# Editing a minibinder against CcmA

The target is the heme ABC exporter ATP-binding protein CcmA from Eisenbacteria bacterium.

Target sequence: MSLGRGRADSPAVILRADAVRKRFDERTVLAGASLTLSPGDVVFLSGANGSGKTTFARILATLLPPDDGEVLLDDEPVGEHRRAARRAIGFATHQPLLYSGLTPLENLEFFGRLAAVAGAAATASALLERFGLTAFANTPLATFSRGMLQRVVLSRALLGNPRVLILDEPYAGLDTEGVSALNAIIGECRARGAATLLIGHDRDRAAGVTTRAARLDRGRIEAE

Starting binder sequence: DPRKYLEELKELLKENPDDPEKSMKNFIDIYWEFYIEVFDSNTEETQKIQKEFYELFKDIMKKL

In silico complex, binder last:
């Protein structure tokens, strides 16, 4: 029994999706998807293209409401505590809105202020260095390659020192050094008790950091 | 129409011209609604709207 059981200072679950359902018009995308993320989890979620993985990630990140079921952060529904949930959850996707006329630093400072992150400027600089972007810190994003943009997106997800990371296809566009940097950071987050959900197809790149795996199939999530 | 969020914010800012902390709170709430609607839609139009939001953000930050 790991769900909801309290110990003095080690909660059993940080984020829980409970029987999440989602439809778009006549198409059911999620049909009762459940998942728990506990301190130190690094879960790799696989599934075929169109299986609902991105929809599930968006629901967990509070960017899309479920039609039924619920998402709980510290046993409280995220829909009733969206500002607190957004501060606790870092989210990366492969096509995020970033203001292309700004530099990486300006983008990160803007989003850090939106999330009420203390010390965002210093944290942003450190993350850009970890991802090898220091030389481009003052260059507008409009000229960035796909891999460079992915590193900025990952930096944004990490900016608030989140308790939960939801990373949708985070390895896309990364070279070997980018993959190494991301995996090292995931390991550091795990060591401090954060939980990570890795969504994608590239299980081999995540193998060194993953603690367990699951698969989304026909709108439901099963352990692998 | 995602431009509606920018119009709504401008009205809220007029209501609280001498309270930058409240203006920032209103900015954050409205910008999140805009962001949720367009986060997959990185077009020239959303970039223009984002630029206008950013200019308002800078104006509020100068007062904080």
């Amino acid at each position: 029994m790991s769900l909801g059981r309290g110990r003095a200072d080690s909660p059993a679950v940080i984020l829980r999706a409970d029987a999440v359902r989602k439809r778009f018009d006549e198409r059911t995308v999620l049909a009762g998807a459940s998942l728990t993320l506990s301190p130190g989890d690094v879960v790799f979620l696989s599934g075929a293209n169109g299986s609902g993985k991105t929809t599930f990630a968006r629901i967990l990140a509070t960017l899309l409401p479920p039609d039924d079921g619920e998402v709980l952060l510290d046993d409280e529904p995220v829909g009733e505590h969206r500002r607190a949930a957004r501060r606790a959850i870092g989210f990366a996707t492969h096509q995020p809105l970033l203001y292309s006329g700004l530099t990486p630093l300006e983008n990160l400072e803007f989003f850090g202020r939106l999330a009420a992150v203390a010390g965002a400027a210093a944290t942003a600089s450190a993350l850009l260095e970890r991802f090898g972007l220091t030389a481009f810190a003052n260059t507008p994003l409009a000229t960035f390659s796909r891999g460079m943009l992915q590193r900025v997106v990952l930096s944004r997800a990490l900016l608030g020192n989140p308790r939960v990371l939801i990373l949708d296809e985070p390895y896309a566009g990364l070279d070997t050094e980018g993959v190494s940097a991301l995996n090292a950071i995931i390991g550091e987050c795990r060591a401090r008790g954060a939980a990570t959900l890795l969504i994608g197809h590239d299980r081999d790149r995540a193998a060194g950091v993953t603690t367990r795996a699951a698969r989304l199939d026909r709108g439901r999530i099963e352990a692998e | 129409d995602p431009r509606k969020y920018l119009e709504e914010l401008k009205e809220l800012l007029k209501e609280n011209p001498d309270d930058p902390e409240k203006s920032m709170k209103n900015f954050i709430d409205i910008y999140w609604e805009f962001y949720i609607e367009v986060f997959d839609s990185n077009t020239e139009e959303t970039q223009k709207i984002q630029k206008e939001f950013y200019e308002l953000f800078k104006d509020i930050m100068k007062k904080l």

All structures and outcomes here are computed predictions rather than measurements, and real binding may differ.

## 1. p.Gln47Met and p.Phe57Glu

In binder helix 3, Gln47 hydrogen-bonds to target Leu98 and Ser100 and touches Tyr99, while Phe57 lies against target Phe110 and Arg113. Replacing both is predicted to impair binding, so the starting design remains the incumbent.

Met47 only grazes the target loop, and its side chain cannot replace the amide's hydrogen bonds. Glu57 keeps both neighbors and adds a salt bridge to target Arg113. The lost amide, the lost ring or both could be responsible.

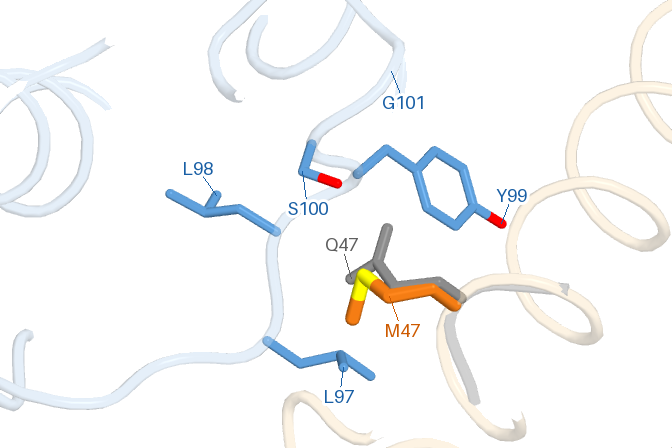
The p.Gln47Met site, with the old side chain gray, the new one orange, and target Leu97 through Gly101 blue. Dashes in these pictures mark polar contacts in a single prediction; a bond that most other predictions lack is treated as absent in the text.

## 2. p.Asn42Gln

This edit lengthens Asn42, a binder loop residue resting against target Leu97. Computed binding is essentially unchanged, and the edit is not kept.

Gln42 makes the same contact, suggesting that either amide fits. Some other contacts with target Leu97 and Leu98 disappear at no evident cost.

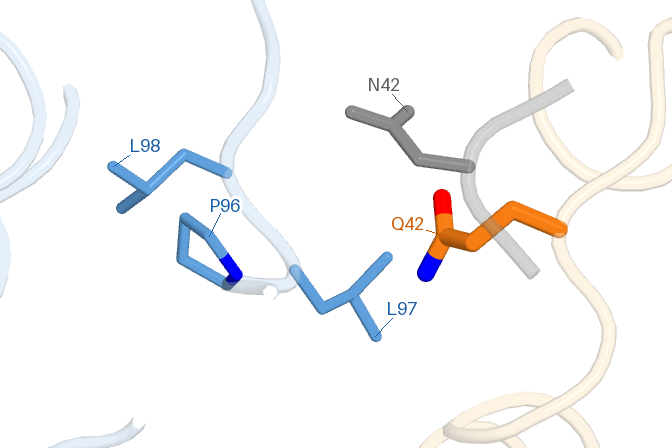
The p.Asn42Gln site with target Pro96, Leu97 and Leu98.

## 3. p.Tyr54Phe

Tyr54, in binder helix 3, meets target Leu102 and Phe110. When its hydroxyl is removed, predicted affinity falls.

Phe54 keeps both partners, although a backbone hydrogen bond between binder Phe39 and target Leu97 is lost. Mutant 2 loses that bond harmlessly, so the contacts do not explain this result.

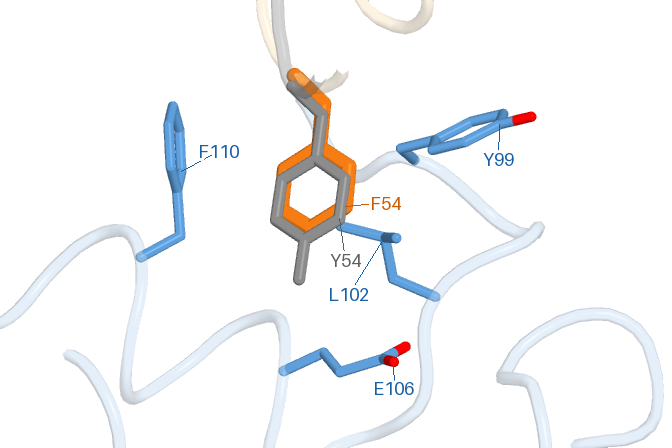
The p.Tyr54Phe site with target Tyr99, Leu102, Glu106 and Phe110.

## 4. p.Phe34Leu and p.Asp40Gly

Phe34 in binder helix 2 touches target Leu97, and Asp40 in the following loop forms a salt bridge with target Arg58. The double mutant is disfavored by the calculation.

Leu34 finds no lasting partner, Gly40 merely brushes target Gln95, and binder Gln47 loses part of its hold. The missing charge or glycine's flexibility may contribute, but neither edit is tested alone.

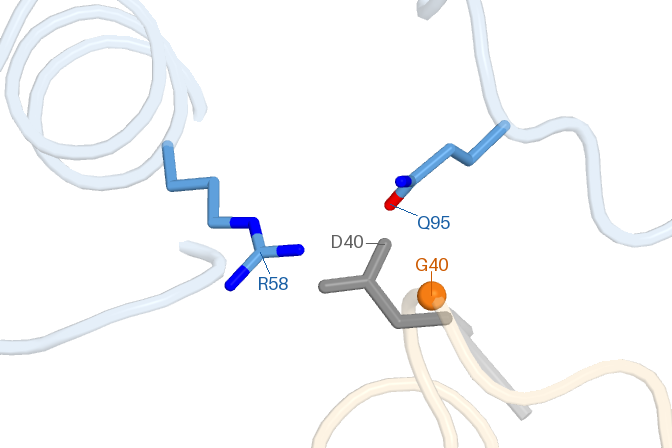
The p.Asp40Gly site with target Arg58 and Gln95.

## 5. p.Met24Glu and p.Ile28Leu

Both edits fall in binder helix 2, where Met24 lies along target Arg113 and Ile28 meets target Leu114. Computed binding goes down.

Glu24 forms a salt bridge with that arginine and Leu28 still reaches the leucine, but other contacts with target Leu97 and Tyr99 vanish. As in mutant 1, a new charge pair apparently cannot offset the accompanying changes.

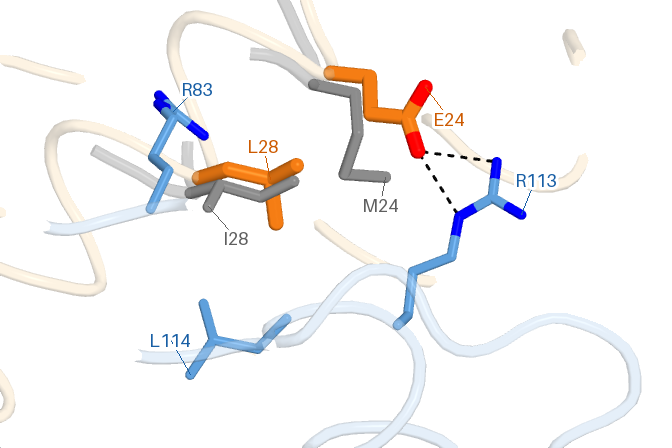
The p.Met24Glu and p.Ile28Leu sites with target Arg83, Arg113 and Leu114.

## 6. p.Asp29Trp

Asp29 in binder helix 2 forms a salt bridge with target Arg83. With tryptophan in its place, predicted affinity falls sharply.

The binder can no longer be placed reliably, so its new contacts are unknown. Losing the charge and adding a bulky ring are both plausible causes.

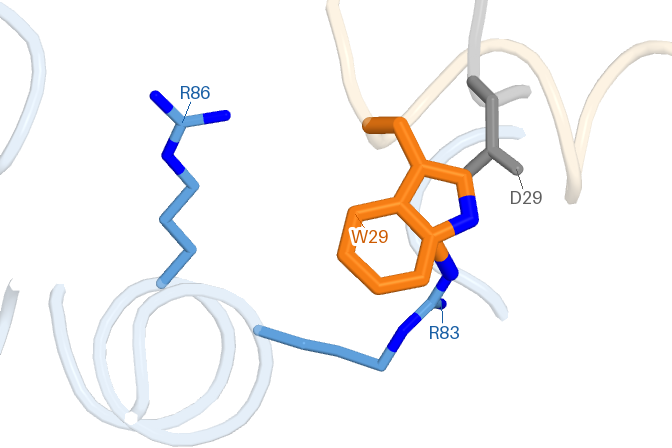
The p.Asp29Trp site with target Arg83 and Arg86.

## 7. p.Phe39Leu and p.Asp40Phe

Phe39, at the end of binder helix 2, touches target Arg58 and Leu63 and shares a backbone hydrogen bond with target Leu97. Binder Asp40 pairs with the same arginine. Changing both is computed to be unfavorable.

Leu39 retains only target Leu63, and Phe40 leans on target Arg58 without balancing its charge. That trade may be costly, though the edits cannot be judged separately.

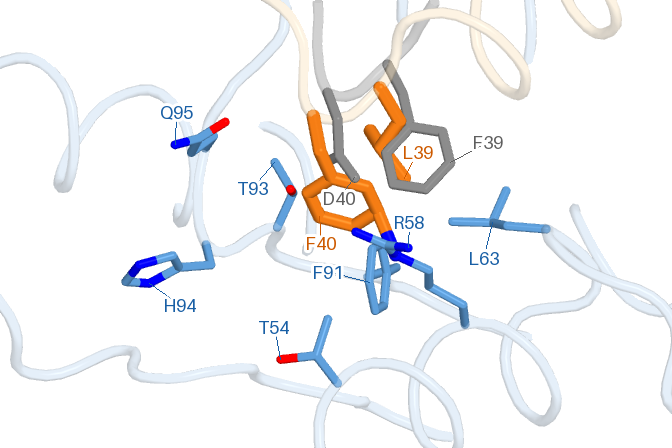
The p.Phe39Leu and p.Asp40Phe sites with target residues including Arg58, Leu63, Phe91 and Thr93.

## 8. p.Tyr31Thr and p.Phe39Met

Tyr31 in binder helix 2 sits against target Phe110 and Leu114, while binder Phe39 contacts target Arg58, Leu63 and Leu97. The calculation strongly disfavors this mutant.

Thr31 and Met39 keep those neighbors, although contacts shift elsewhere. Small, branched threonine probably covers the hydrophobic surface less well than a ring and suits a helix poorly, but methionine may share the blame.

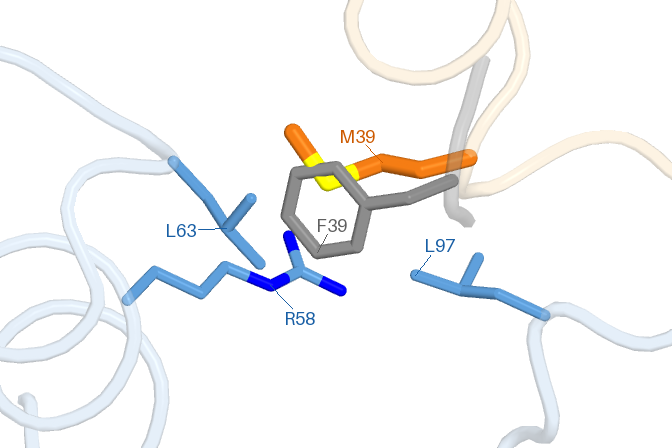
The p.Phe39Met site with target Arg58, Leu63 and Leu97.

## 9. p.Phe39Glu

Binder Phe39, beside target Arg58, Leu63 and Leu97, now changes alone to an acid. Predicted affinity holds about steady, and the incumbent stays.

Glu39 gives up both leucines but forms a salt bridge with target Arg58. Either the charge pair compensates, or the ring contributes little here.

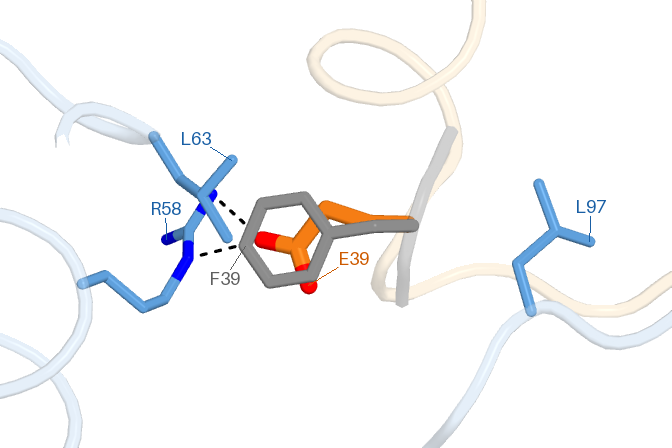
The p.Phe39Glu site with target Arg58, Leu63 and Leu97.

## 10. p.Phe27Leu and p.Phe39Pro

In binder helix 2, Phe27 covers target Phe110 and Leu114, and Phe39 adjoins target Arg58, Leu63 and Leu97. Together the edits are predicted to impair binding.

Leu27 scarcely reaches its partners, and Pro39 makes no persistent contact. New contacts from binder Trp32 and Gln50 do not make up the difference. Since position 39 can do without a ring, the shorter reach of Leu27 is a reasonable suspect.

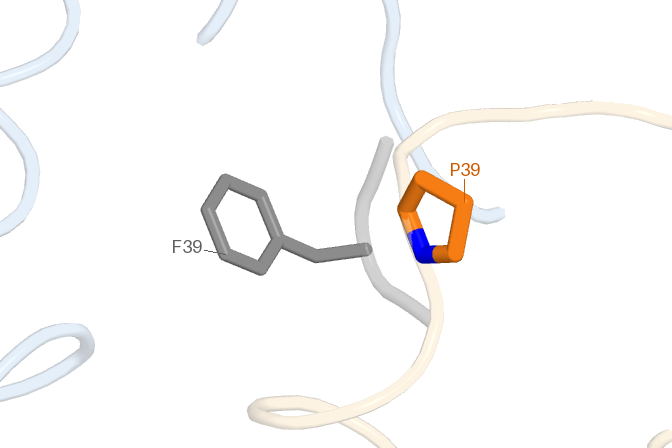
The p.Phe39Pro site, with the old binder superimposed on the new pose.

## 11. p.Tyr31Phe and p.Phe39Pro

Binder Tyr31, against target Phe110 and Leu114, loses its hydroxyl, and proline again replaces binder Phe39 near target Arg58, Leu63 and Leu97. Computed binding hardly moves, and neither edit is kept.

Phe31 holds its neighbors and adds target Phe111. Pro39 only skims target Leu97, and binder Asp40 loses its salt bridge, which thus seems dispensable here. This tolerance of proline strengthens the suspicion against Leu27 in mutant 10.

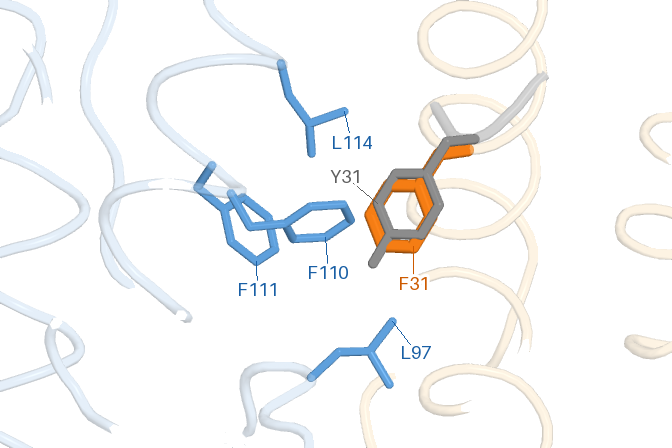
The p.Tyr31Phe site with target Leu97, Phe110, Phe111 and Leu114.

## 12. p.Tyr31Met

A flexible chain replaces the ring of binder Tyr31, which faces target Phe110 and Leu114. Computed binding goes down steeply.

Met31 still touches both, while contacts rearrange around binder Phe39 and elsewhere. Taken with the threonine and phenylalanine mutants, this suggests that position 31 needs a broad aromatic surface, which hydrophobicity alone does not supply.

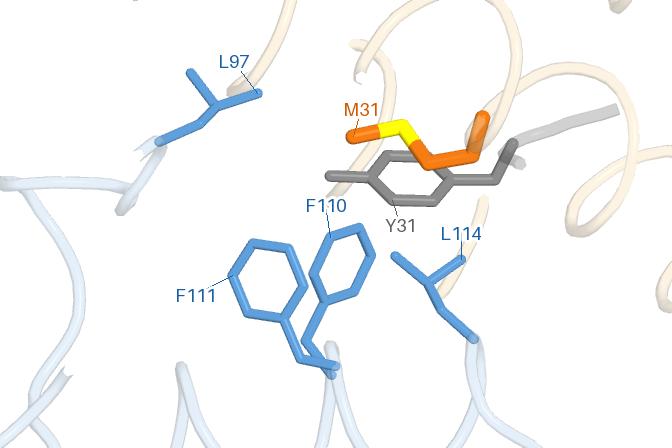
The p.Tyr31Met site with target Leu97, Phe110, Phe111 and Leu114.

## 13. p.Asp40Glu and p.Gln50Met

Binder loop residue Asp40 pairs with target Arg58, and Gln50 in binder helix 3 touches target Tyr99. Predicted affinity rises, and this mutant replaces the starting design as the incumbent.

Glu40 keeps the salt bridge and also lies along the arginine. Met50 contacts target Leu97 and Tyr99, with its backbone hydrogen-bonding to the latter. Binder Tyr31 gains a hydrogen bond to target Tyr99, and binder Tyr35 gains one to the backbone of target Leu97. A longer acid and better nonpolar coverage could each help, so the credit belongs to the pair.

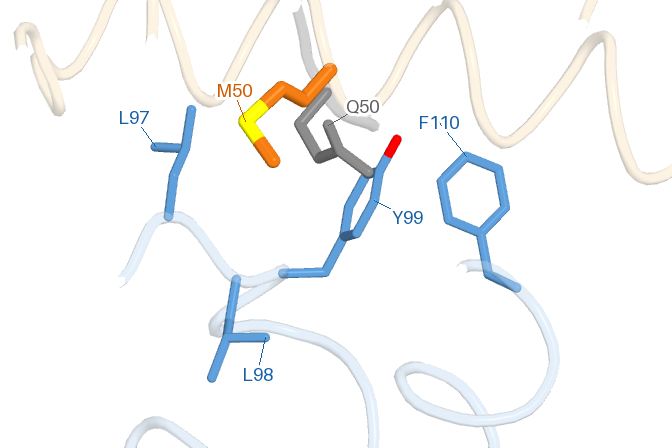
The p.Gln50Met site with target Leu97, Leu98, Tyr99 and Phe110.

## 14. p.Phe57Tyr

This edit adds a hydroxyl to binder Phe57, which rests against target Phe110 and Arg113. It is favored by the calculation and joins the incumbent.

Tyr57 preserves both contacts and hydrogen-bonds to the arginine, the likely source of the gain. Unlike Glu57 in mutant 1, it offers a polar partner without sacrificing the ring.

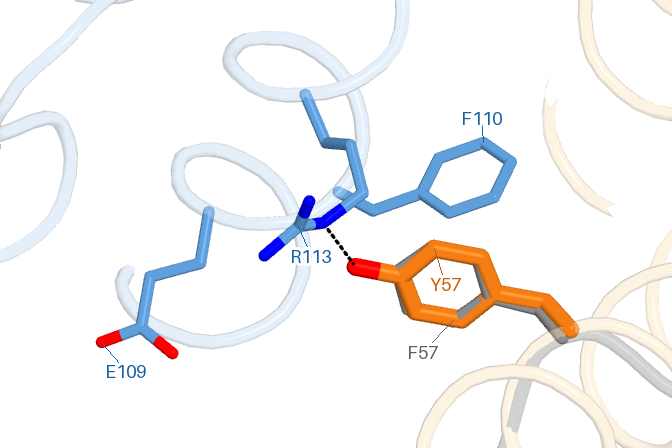
The p.Phe57Tyr site with target Glu109, Phe110 and Arg113.

## 15. p.Thr46Val

In helix 3 of the incumbent, Thr46 touches target Leu97. Exchanging its hydroxyl for a methyl group is computed to be roughly neutral, so threonine stays.

The similarly shaped Val46 keeps the contact, suggesting that the hydroxyl matters little. Binder Gln47 loses its bond to the backbone of target Ser100 without a clear penalty.

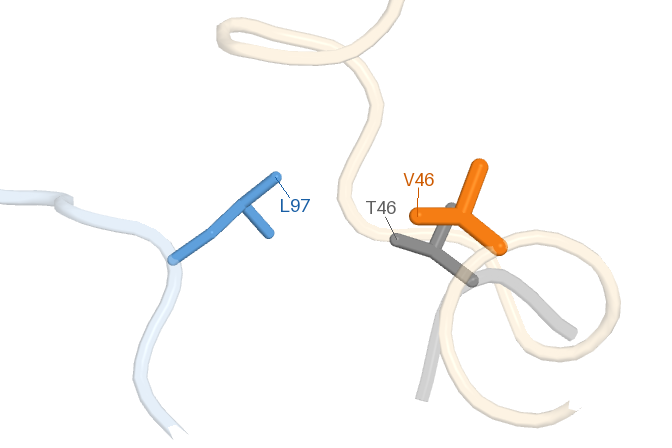
The p.Thr46Val site with target Leu97.

## 16. p.Tyr31Phe

Binder Tyr31 now hydrogen-bonds to target Tyr99 as well as touching target Phe110 and Leu114. Removing its hydroxyl leaves predicted affinity about level, and the incumbent stands.

Phe31 loses target Tyr99 but picks up target Phe111, amid other contact shifts. As in mutant 11, the ring appears to matter more than the hydroxyl.

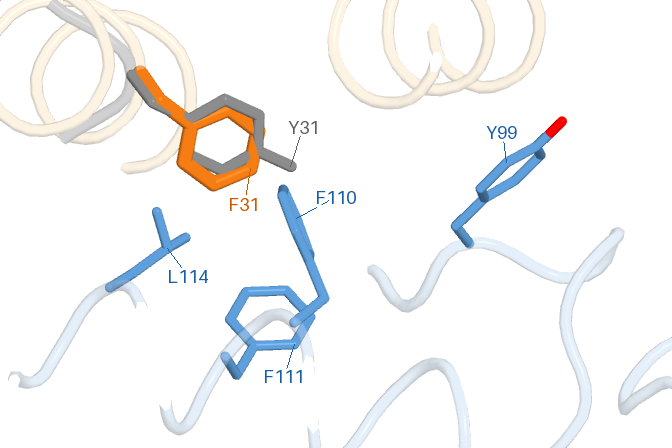
The p.Tyr31Phe site with target Tyr99, Phe110, Phe111 and Leu114.

## The resulting design

The best design overall is mutant 14, carrying p.Asp40Glu, p.Gln50Met and p.Phe57Tyr. The calculation strongly favors it over the start, and its interface is predicted with confidence.

Final binder sequence: DPRKYLEELKELLKENPDDPEKSMKNFIDIYWEFYIEVFESNTEETQKIMKEFYELYKDIMKKL

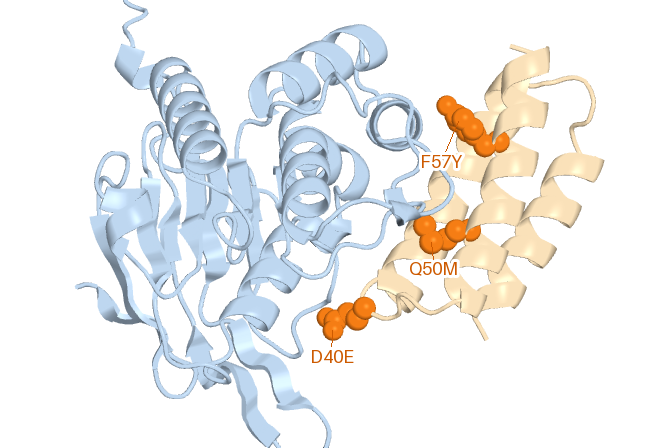
The whole complex, with the target pale blue, the binder pale orange and the side chains that differ from the start as orange spheres.

## What this target wants from a binder

The predictions favor aromatic side chains at binder positions 27, 31, 54 and 57, around the hydrophobic patch containing target Phe110 and Leu114. Position 31 accepts tyrosine or phenylalanine, while 54 and 57 prefer tyrosine. The case for Phe27 rests on paired edits.

Along the target loop from Leu97 to Ser100, the favored design combines nonpolar contact from binder Met50 with hydrogen bonds from binder Gln47 and Tyr35, the latter never varied. It also places acids opposite target arginines, with Asp29 facing Arg83 and Glu40 facing Arg58, although Glu40 and Met50 are supported only as a pair. Binder positions 39, 42 and 46 tolerate some change.

The predictions argue most strongly against losing the ring at position 31 or replacing the acid at 29 with tryptophan. Both double mutants that trade a hydrophobic residue for a salt bridge to target Arg113 are also disfavored. Near that arginine, the favored approach is to keep the ring and add a hydrogen bond.